Side-chain replacements in a minibinder against a cotton RAB6-interacting golgin

The target is a RAB6-interacting golgin from Gossypium, possibly a single domain of the protein.

Target sequence: MTRATATFHNVEQRKRKHRAKSSKVMMKLISETRRKKQQSCWKEAAAAPPQGRLKRMETELAKMKAEMRDSAESLMAGKVEADQAEAKLQVLKLKLLAVKEIEAFLMGFL

Starting binder sequence: SKAQEKLRKQLEIRIKIFNKAIKELEDDRKEAQEISDKLAEEKKNGSPEQKAAAEEGLKALKELKVELAAYKKEVEAMAAKAKAAAQ

The predicted pose of the binder on its target:
């Protein structure tokens, strides 16, 4: 049988190749680091003079900026994943249609 | 904040895309199984040419069912990750 259907592979996706960072490991590290830093910060706040409190506030603002940047990077990676999921779903649907054409041929009608 | 609200809305849109893809992958897997059952039945009573064609179709369906199930699991992982990020 030579009725193998041409797949949708001839359209190379022009999607920019993303070097997506593994977010699972980063999420675990962020969670553990956040826990440890909260404990350390609480102890230092209880003992520190006013200048130390200002330095800790500046450190917390820097952490918040870094966390916002990490969240934005994760959001962009998620958009790439959504686009890839839609594209691959269409490829798999085309493969299913190809087999449906084989079925229709074997059933003696079109 | 409004910036955080925008991010959450974008994540919710992606979760909907993933959930729709999961449903379509499962529906396509069921359809591939139905066609596989029909081709297996046709294989029993066909001419040698028809049996060979049914065998080729069954081989393609076996591979496709594996691909559909594997990718459904991948998209489920993507949806779970997006849902955790939205909380």
């Amino acid at each position: 049988m030579t009725r193998a259907t041409a797949t949708f592979h001839n359209v190379e996706q022009r999607k920019r190749k993303h070097r997506a960072k593994s977010s699972k490991v980063m999420m675990k590290l962020i969670s553990e680091t956040r826990r440890k830093k909260q404990q350390s910060c609480w102890k230092e706040a209880a003992a520190a003079p006013p200048q130390g409190r200002l330095k800790r506030m500046e450190t917390e603002l820097a952490k918040m900026k870094a966390e916002m940047r990490d969240s934005a990077e994760s959001l962009m990676a998620g958009k790439v994943e959504a686009d890839q999921a839609e594209a691959k779903l269409q490829v798999l649907k085309l493969k299913l249609l190809a087999v449906k054409e084989i079925e229709a041929f074997l059933m003696g009608f079109l | 904040s409004k910036a955080q609200e925008k991010l959450r809305k974008q994540l919710e849109i992606r979760i909907k895309i993933f959930n729709k893809a999961i449903k379509e992958l499962e529906d396509d897997r069921k359809e591939a199984q139905e066609i596989s059952d029909k081709l297996a039945e046709e294989k029993k009573n066909g001419s040698p040419e028809q049996k060979a064609a049914a065998e080729e179709g069954l081989k393609a369906l076996k591979e496709l069912k594996v691909e559909l199930a594997a990718y459904k699991k991948e998209v489920e992982a993507m949806a779970a990750k997006a849902k955790a990020a939205a909380q």

The site is a helical stretch of the target running roughly from Glu67 to Met107, where leucines and small residues lie among charged lysines and glutamates. The 87-residue binder lays two helices along it. All structures and binding changes described here are computational predictions, not experimental observations. Replacements are always in the binder, and each round is compared with the best design so far.

Round 1. The variant p.Leu61Phe + p.Leu64Met underperforms the starting design in silico. These helix 2 leucines originally rest against the target, Leu61 on Val99 and Leu64 on Lys95 and Leu96. Both replacements stay hydrophobic but change shape. The variant cannot be placed reliably, so its contacts offer no explanation.

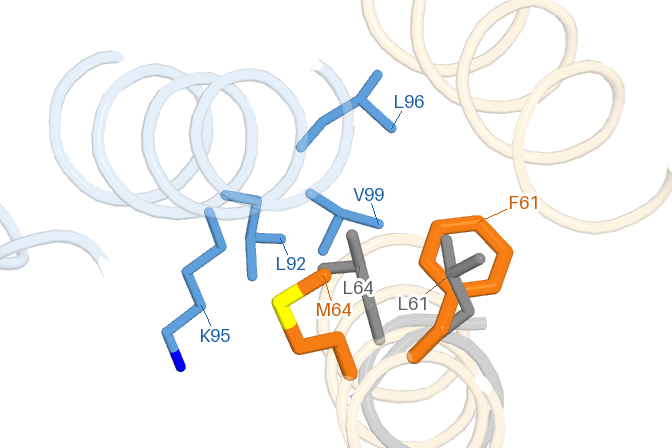
Replacements p.Leu61Phe + p.Leu64Met beside target Leu92, Lys95, Leu96 and Val99, with old side chains gray, new ones orange and target residues blue. Each close-up shows one of several predicted models, with close polar atoms joined by dashes; the description keeps to bonds found in a majority of the models.

Round 2. With p.Leu7Tyr + p.Leu11Ala + p.Arg14Lys, predicted binding is essentially unchanged. In helix 1, Leu7 lies on target Leu75, whereas Tyr7 only grazes Ser71 and Ser74. Lys14 keeps the arginine's contact with target Gly78 but not its hydrogen bond to the Leu75 backbone. Position 11 makes no lasting contact in either form. The losses appear to cost little, and the starting design stays.

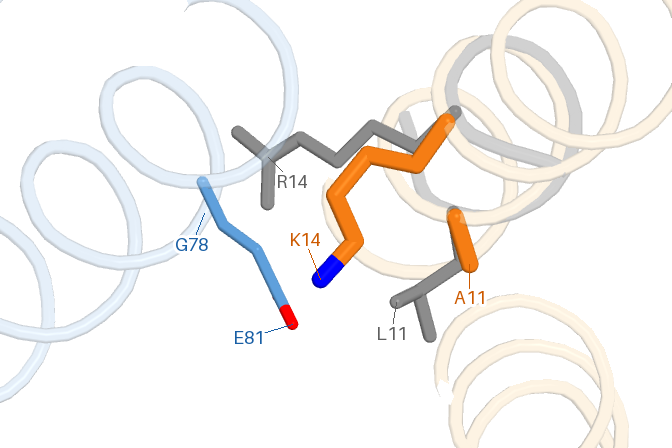
Replacements p.Leu11Ala + p.Arg14Lys near target Gly78 and Glu81.

Round 3. The combination p.Ala32Ile + p.Lys38Asn + p.Glu67Trp is predicted to weaken binding. Binder Ala32 only skims target Leu96, but binder Lys38 and Glu67 form salt bridges with target Glu103 and Lys95, respectively. Removing both charges is a plausible cause, although no dependable model of the complex emerges to support this.

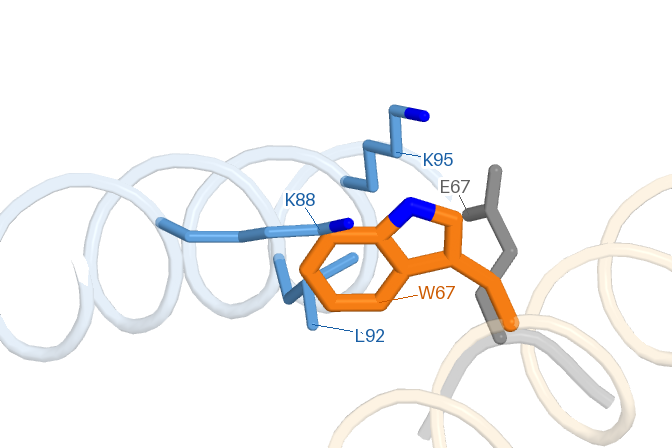
Replacement p.Glu67Trp beside target Lys88, Leu92 and Lys95.

Round 4. The p.Glu24Asp + p.Tyr71Gly variant is a poorer predicted binder. Binder Glu24 normally touches target Leu89 and pairs with Lys93, while Tyr71 covers target Ala85, Lys88 and Leu92. Aspartate has less reach, and glycine removes the ring and tends to destabilize helices. Either could matter, as the new binding geometry is uncertain.

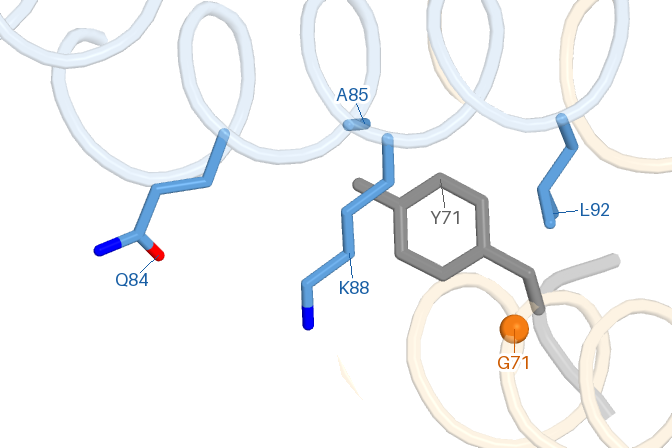
Replacement p.Tyr71Gly opposite target Gln84, Ala85, Lys88 and Leu92.

Round 5. The pair p.Gln4Arg + p.Leu7Phe is expected to enhance affinity. Phe7 retains the leucine's contact with target Leu75 and extends to Ser71, while neither glutamine nor arginine at position 4 engages the target consistently. Broader coverage by the ring may explain the gain, though it is not tested alone. Both replacements carry forward.

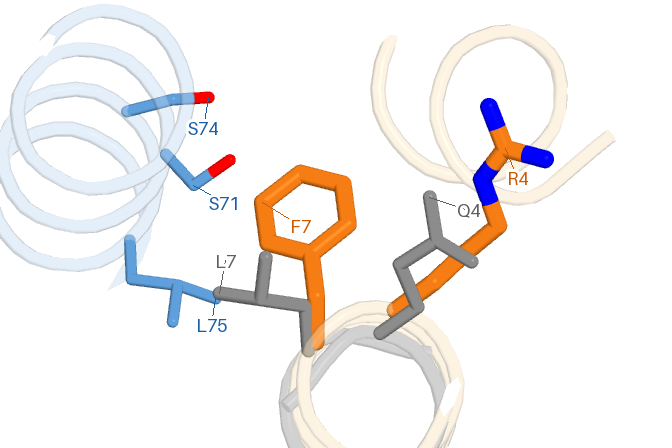
Replacements p.Gln4Arg + p.Leu7Phe near target Ser71, Ser74 and Leu75.

Round 6. Introducing p.Glu42Asp + p.Glu67Arg is predicted to be severely damaging. Binder Glu42 has only marginal contact with target Glu103, Leu106 and Met107, but binder Glu67 lies on target Leu92 and pairs with Lys95. Arginine would put a positive charge beside that lysine. Repulsion remains an inference, since the variant has no trustworthy placement.

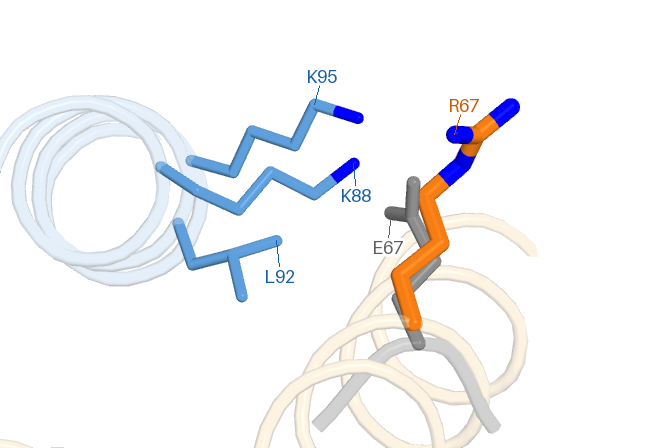
Replacement p.Glu67Arg beside target Lys88, Leu92 and Lys95.

Round 7. The variant p.Glu24Asp + p.Glu67Asp is expected to reduce affinity. Binder Asp24 preserves the salt bridge to target Lys93 but no longer reaches Leu89. Binder Asp67 loses the bridge to target Lys95 and scarcely meets Leu92. Both charges are conserved, which suggests that glutamate's extra methylene matters at one or both positions.

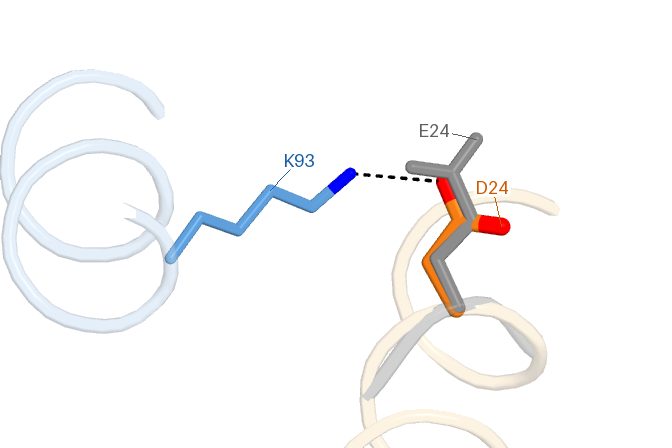
Replacement p.Glu24Asp beside target Lys93.

Round 8. The p.Ala3Phe + p.Ala53Leu design outperforms the best design so far in silico. Ala3 has no stable contact, whereas Phe3 reaches target Leu29, Met68 and Ser71. In helix 2, Leu53 turns a slight touch on target Ile102 and Leu106 into packing against both, plus Phe105. Binder Arg4 gains a salt bridge to target Glu67, while Lys38 loses its bridge to Glu103. Covering more nonpolar surface at both ends of the site probably helps, and the pair is retained.

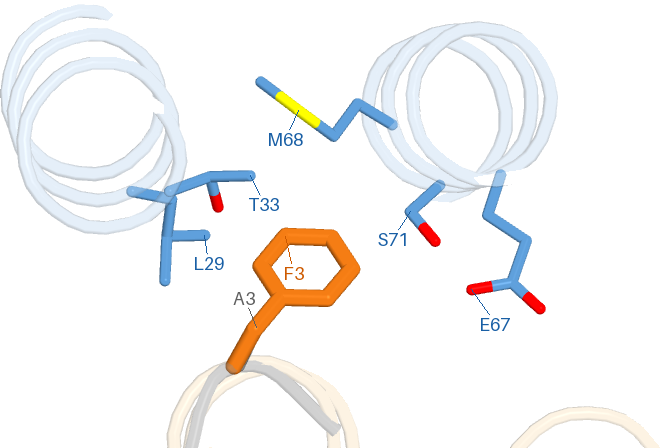
Replacement p.Ala3Phe among target Leu29, Thr33, Glu67, Met68 and Ser71.

Round 9. Together, p.Arg14Gln + p.Tyr71Leu are predicted to strengthen binding. Arg14 at this stage lies against target Gly78 and Lys79; Gln14 keeps Gly78 and hydrogen-bonds to the Leu75 backbone. Leu71 gives up the tyrosine's hydrogen bonds to the backbone of target Gln84 and Ala85, but adds Leu89 and Leu92 to its contacts with Ala85 and Lys88. Binder Glu74 also pairs with target Lys88. Closer leucine packing and less positive charge near target Lys79 may both contribute. This becomes the best design so far.

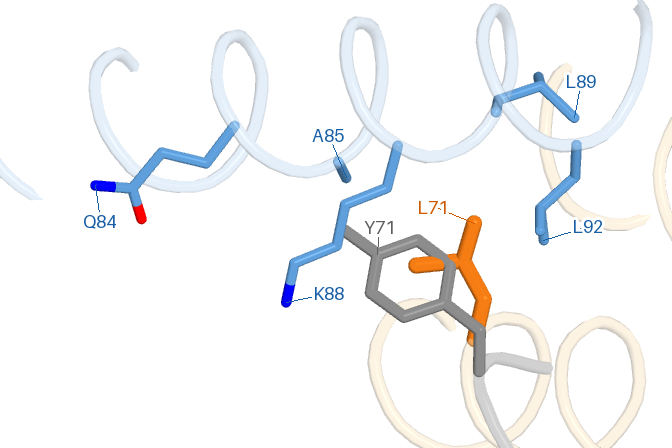
Replacement p.Tyr71Leu beside target Gln84, Ala85, Lys88, Leu89 and Leu92.

Round 10. The variant p.Leu53Asp + p.Leu64Ile underperforms by a wide margin in silico. Asp53 keeps only target Leu106, abandoning Ile102 and Phe105. Ile64 keeps target Lys95 but loses Leu92 and Leu96, and binder Asp28 loses its salt bridge to target Lys93. A carboxylate suits the nonpolar patch poorly, and isoleucine's branching near the backbone may limit its reach; their separate costs are unknown.

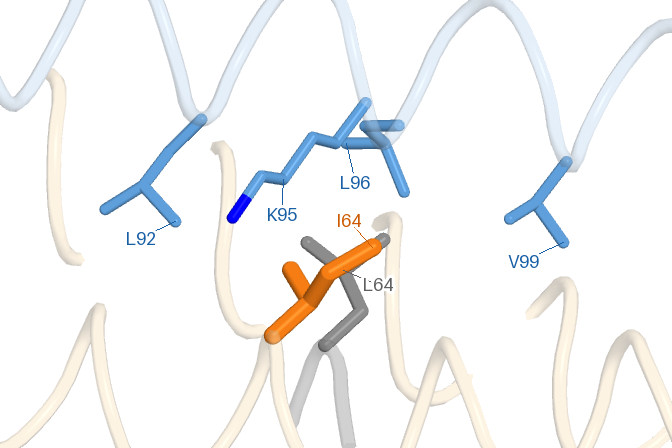
Replacement p.Leu64Ile beside target Leu92, Lys95, Leu96 and Val99.

Round 11. The set p.Glu31Gln + p.Glu42Phe + p.Ala82Arg is predicted to be advantageous. Gln31 still lies on target Leu96 and Lys100, with a hydrogen bond to the lysine replacing a salt bridge. Phe42 removes a negative charge close to target Glu103 and covers Leu106 as well as Met107, while binder Lys38 regains its bridge to Glu103. Unlike the alanine, binder Arg82 reaches the target, touching Gly78 and hydrogen-bonding to Ser74. Relieved repulsion and added contacts are plausible causes, and all three replacements are kept.

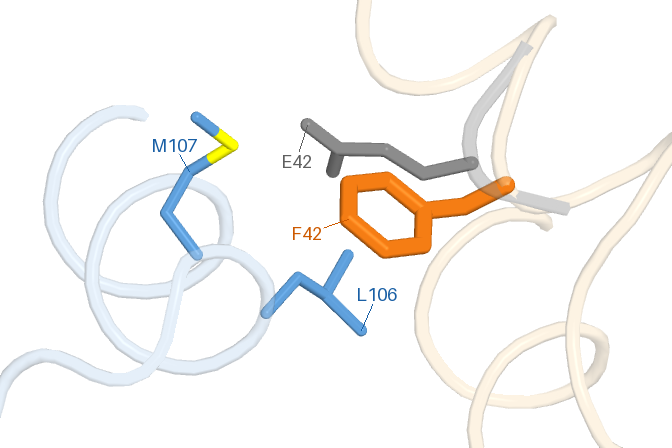
Replacement p.Glu42Phe beside target Leu106 and Met107.

Round 12. The combination p.Phe3Ala + p.Gln31Glu + p.Arg82Val yields a poorer predicted binder. Where Phe3 covers target Glu67, Met68 and Ser71, alanine merely brushes Met68. Val82 loses the hydrogen bonds to target Ser74, and binder Arg4 no longer pairs with target Glu67. Glu31 restores the salt bridge to target Lys100 but leaves Leu96. That bridge apparently cannot offset the combined losses.

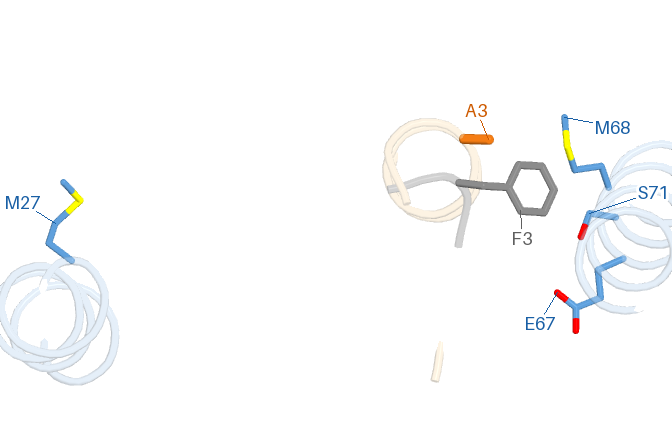
Replacement p.Phe3Ala near target Met27, Glu67, Met68 and Ser71.

Round 13. Predicted binding weakens with p.Gln14Asn + p.Leu64Glu. The shorter Asn14 loses the hydrogen bond to the backbone of target Leu75 and hardly reaches Gly78. Glu64 retains target Leu92 but not Lys95 or Leu96, and forms no salt bridge despite the nearby lysines. Every variant that replaces Leu64 fares worse, suggesting a need for leucine's shape, although each carries a second replacement.

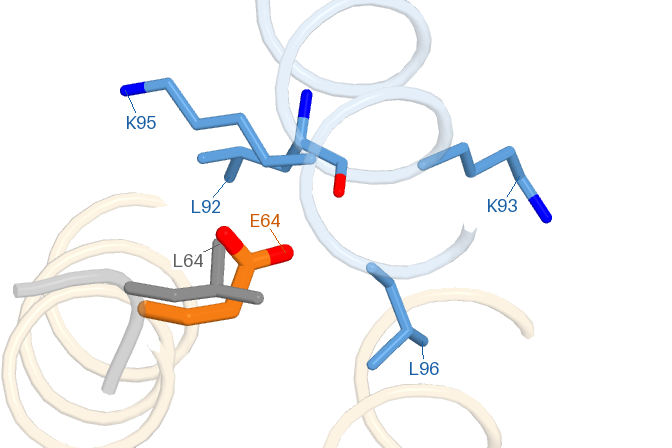
Replacement p.Leu64Glu beside target Leu92, Lys93, Lys95 and Leu96.

Round 14. The pair p.Ala21Phe + p.Leu71Trp is predicted to be tolerated, without a clear gain. Phe21 expands a faint contact with target Leu89 to cover Ala82, Ala85 and Glu86 as well. Trp71 keeps target Lys88 and Leu92 and trades Leu89 for Ala85, hydrogen-bonding to its backbone. Binder Glu74 loses its bridge to target Lys88, so gains and losses may cancel. Neither replacement is adopted.

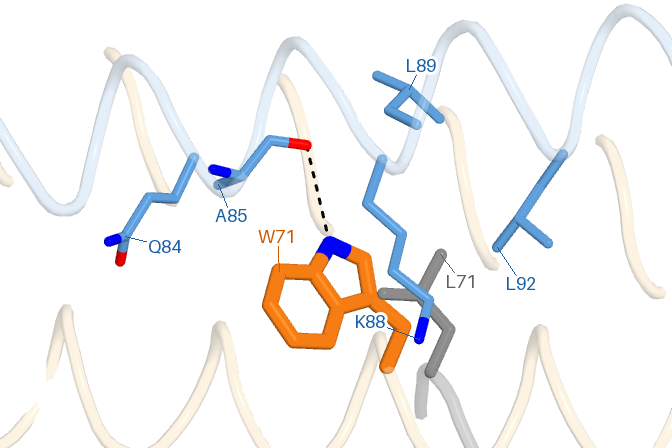
Replacement p.Leu71Trp beside target Gln84, Ala85, Lys88, Leu89 and Leu92.

Round 15. Expected affinity stays about level with p.Phe3Tyr + p.Arg4Lys. Tyr3 remains on target Met68, loses Ser71 and hydrogen-bonds to Glu67, while Lys4 fails to maintain the arginine's salt bridge to that glutamate. One polar contact may stand in for the other. Phe3 and Arg4 remain.

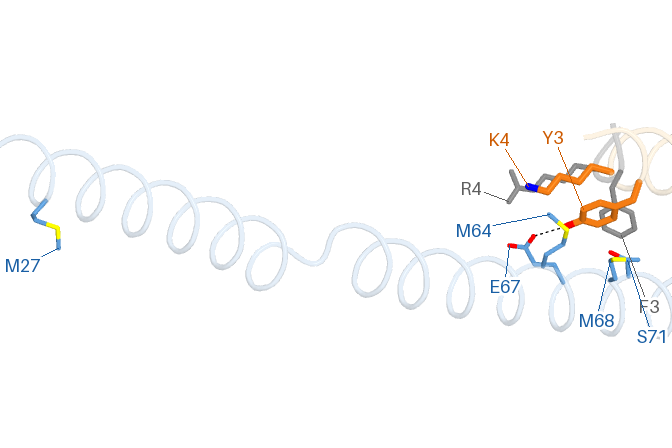
Replacements p.Phe3Tyr + p.Arg4Lys near target Met27, Met64, Glu67, Met68 and Ser71.

Round 16. The p.Ile17Phe + p.Leu39Phe variant matches the best design so far in silico. Phe17 settles on target Ala82, which the isoleucine only grazes. Phe39 adds target Val99 and Leu106 to Ile102 and Glu103, while binder Glu24 loses target Leu89. The contacts do not explain why broader coverage brings no benefit, and the pair is set aside.

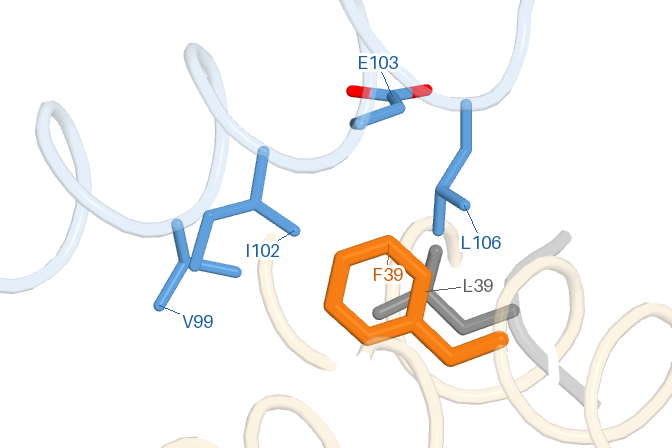
Replacement p.Leu39Phe beside target Val99, Ile102, Glu103 and Leu106.

Round 17. The replacements p.Leu53Phe + p.Leu61Asn are predicted to be roughly neutral. Phe53 holds target Phe105 and Leu106 but loses Ile102, and Asn61 touches target Val99 as the leucine does. Position 53 thus seems to accept another large hydrophobic residue, and position 61 a polar one. Neither is carried forward.

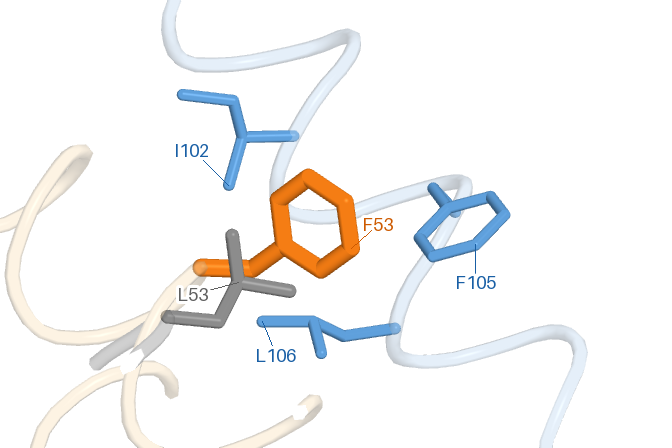
Replacement p.Leu53Phe beside target Ile102, Phe105 and Leu106.

The best design overall is that of round 11, which also incorporates rounds 5, 8 and 9. It is a far better predicted binder than the starting design, with a confidently modelled interface.

Final binder sequence: SKFREKFRKQLEIQIKIFNKAIKELEDDRKQAQEISDKLAEFKKNGSPEQKALAEEGLKALKELKVELAALKKEVEAMAAKRKAAAQ

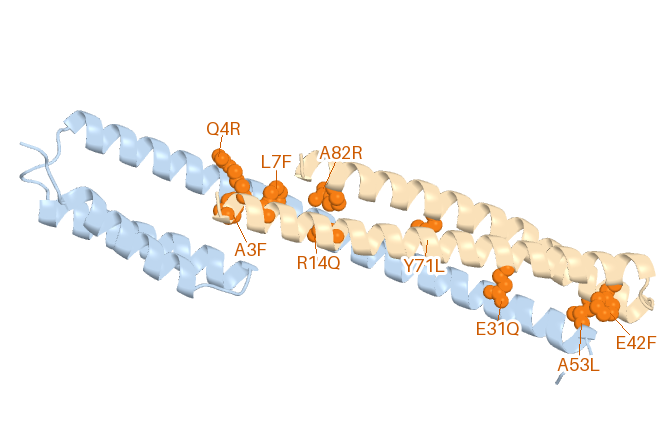
The final complex, with the target pale blue, the binder pale orange and side chains that differ from the start shown as orange spheres.

The predictions favor hydrophobic coverage along the whole site, although replacements were made in groups and individual contributions remain inferred. At one end, aromatic residues at binder positions 3 and 7 cover target Met68, Ser71 and Leu75. In the middle, binder Leu64 and Leu71 fit the surface formed by target Leu89, Leu92 and Leu96. At the other end, large nonpolar residues at binder positions 42 and 53 cover target Ile102, Phe105, Leu106 and Met107.

The favored polar residues are long enough to reach their partners. Binder Glu24 and Glu67 pair with target Lys93 and Lys95, and binder Gln14 and Arg82 hydrogen-bond to the target at Leu75 and Ser74. The predictions argue against shortening these residues, removing or reversing the charge at binder position 67, replacing Leu64, stripping the side chain from position 3 or 71, and placing acidic residues at 42 or 53. Extra aromatic bulk at binder positions 17, 21, 39 and 71 appears tolerated but brings no predicted advantage.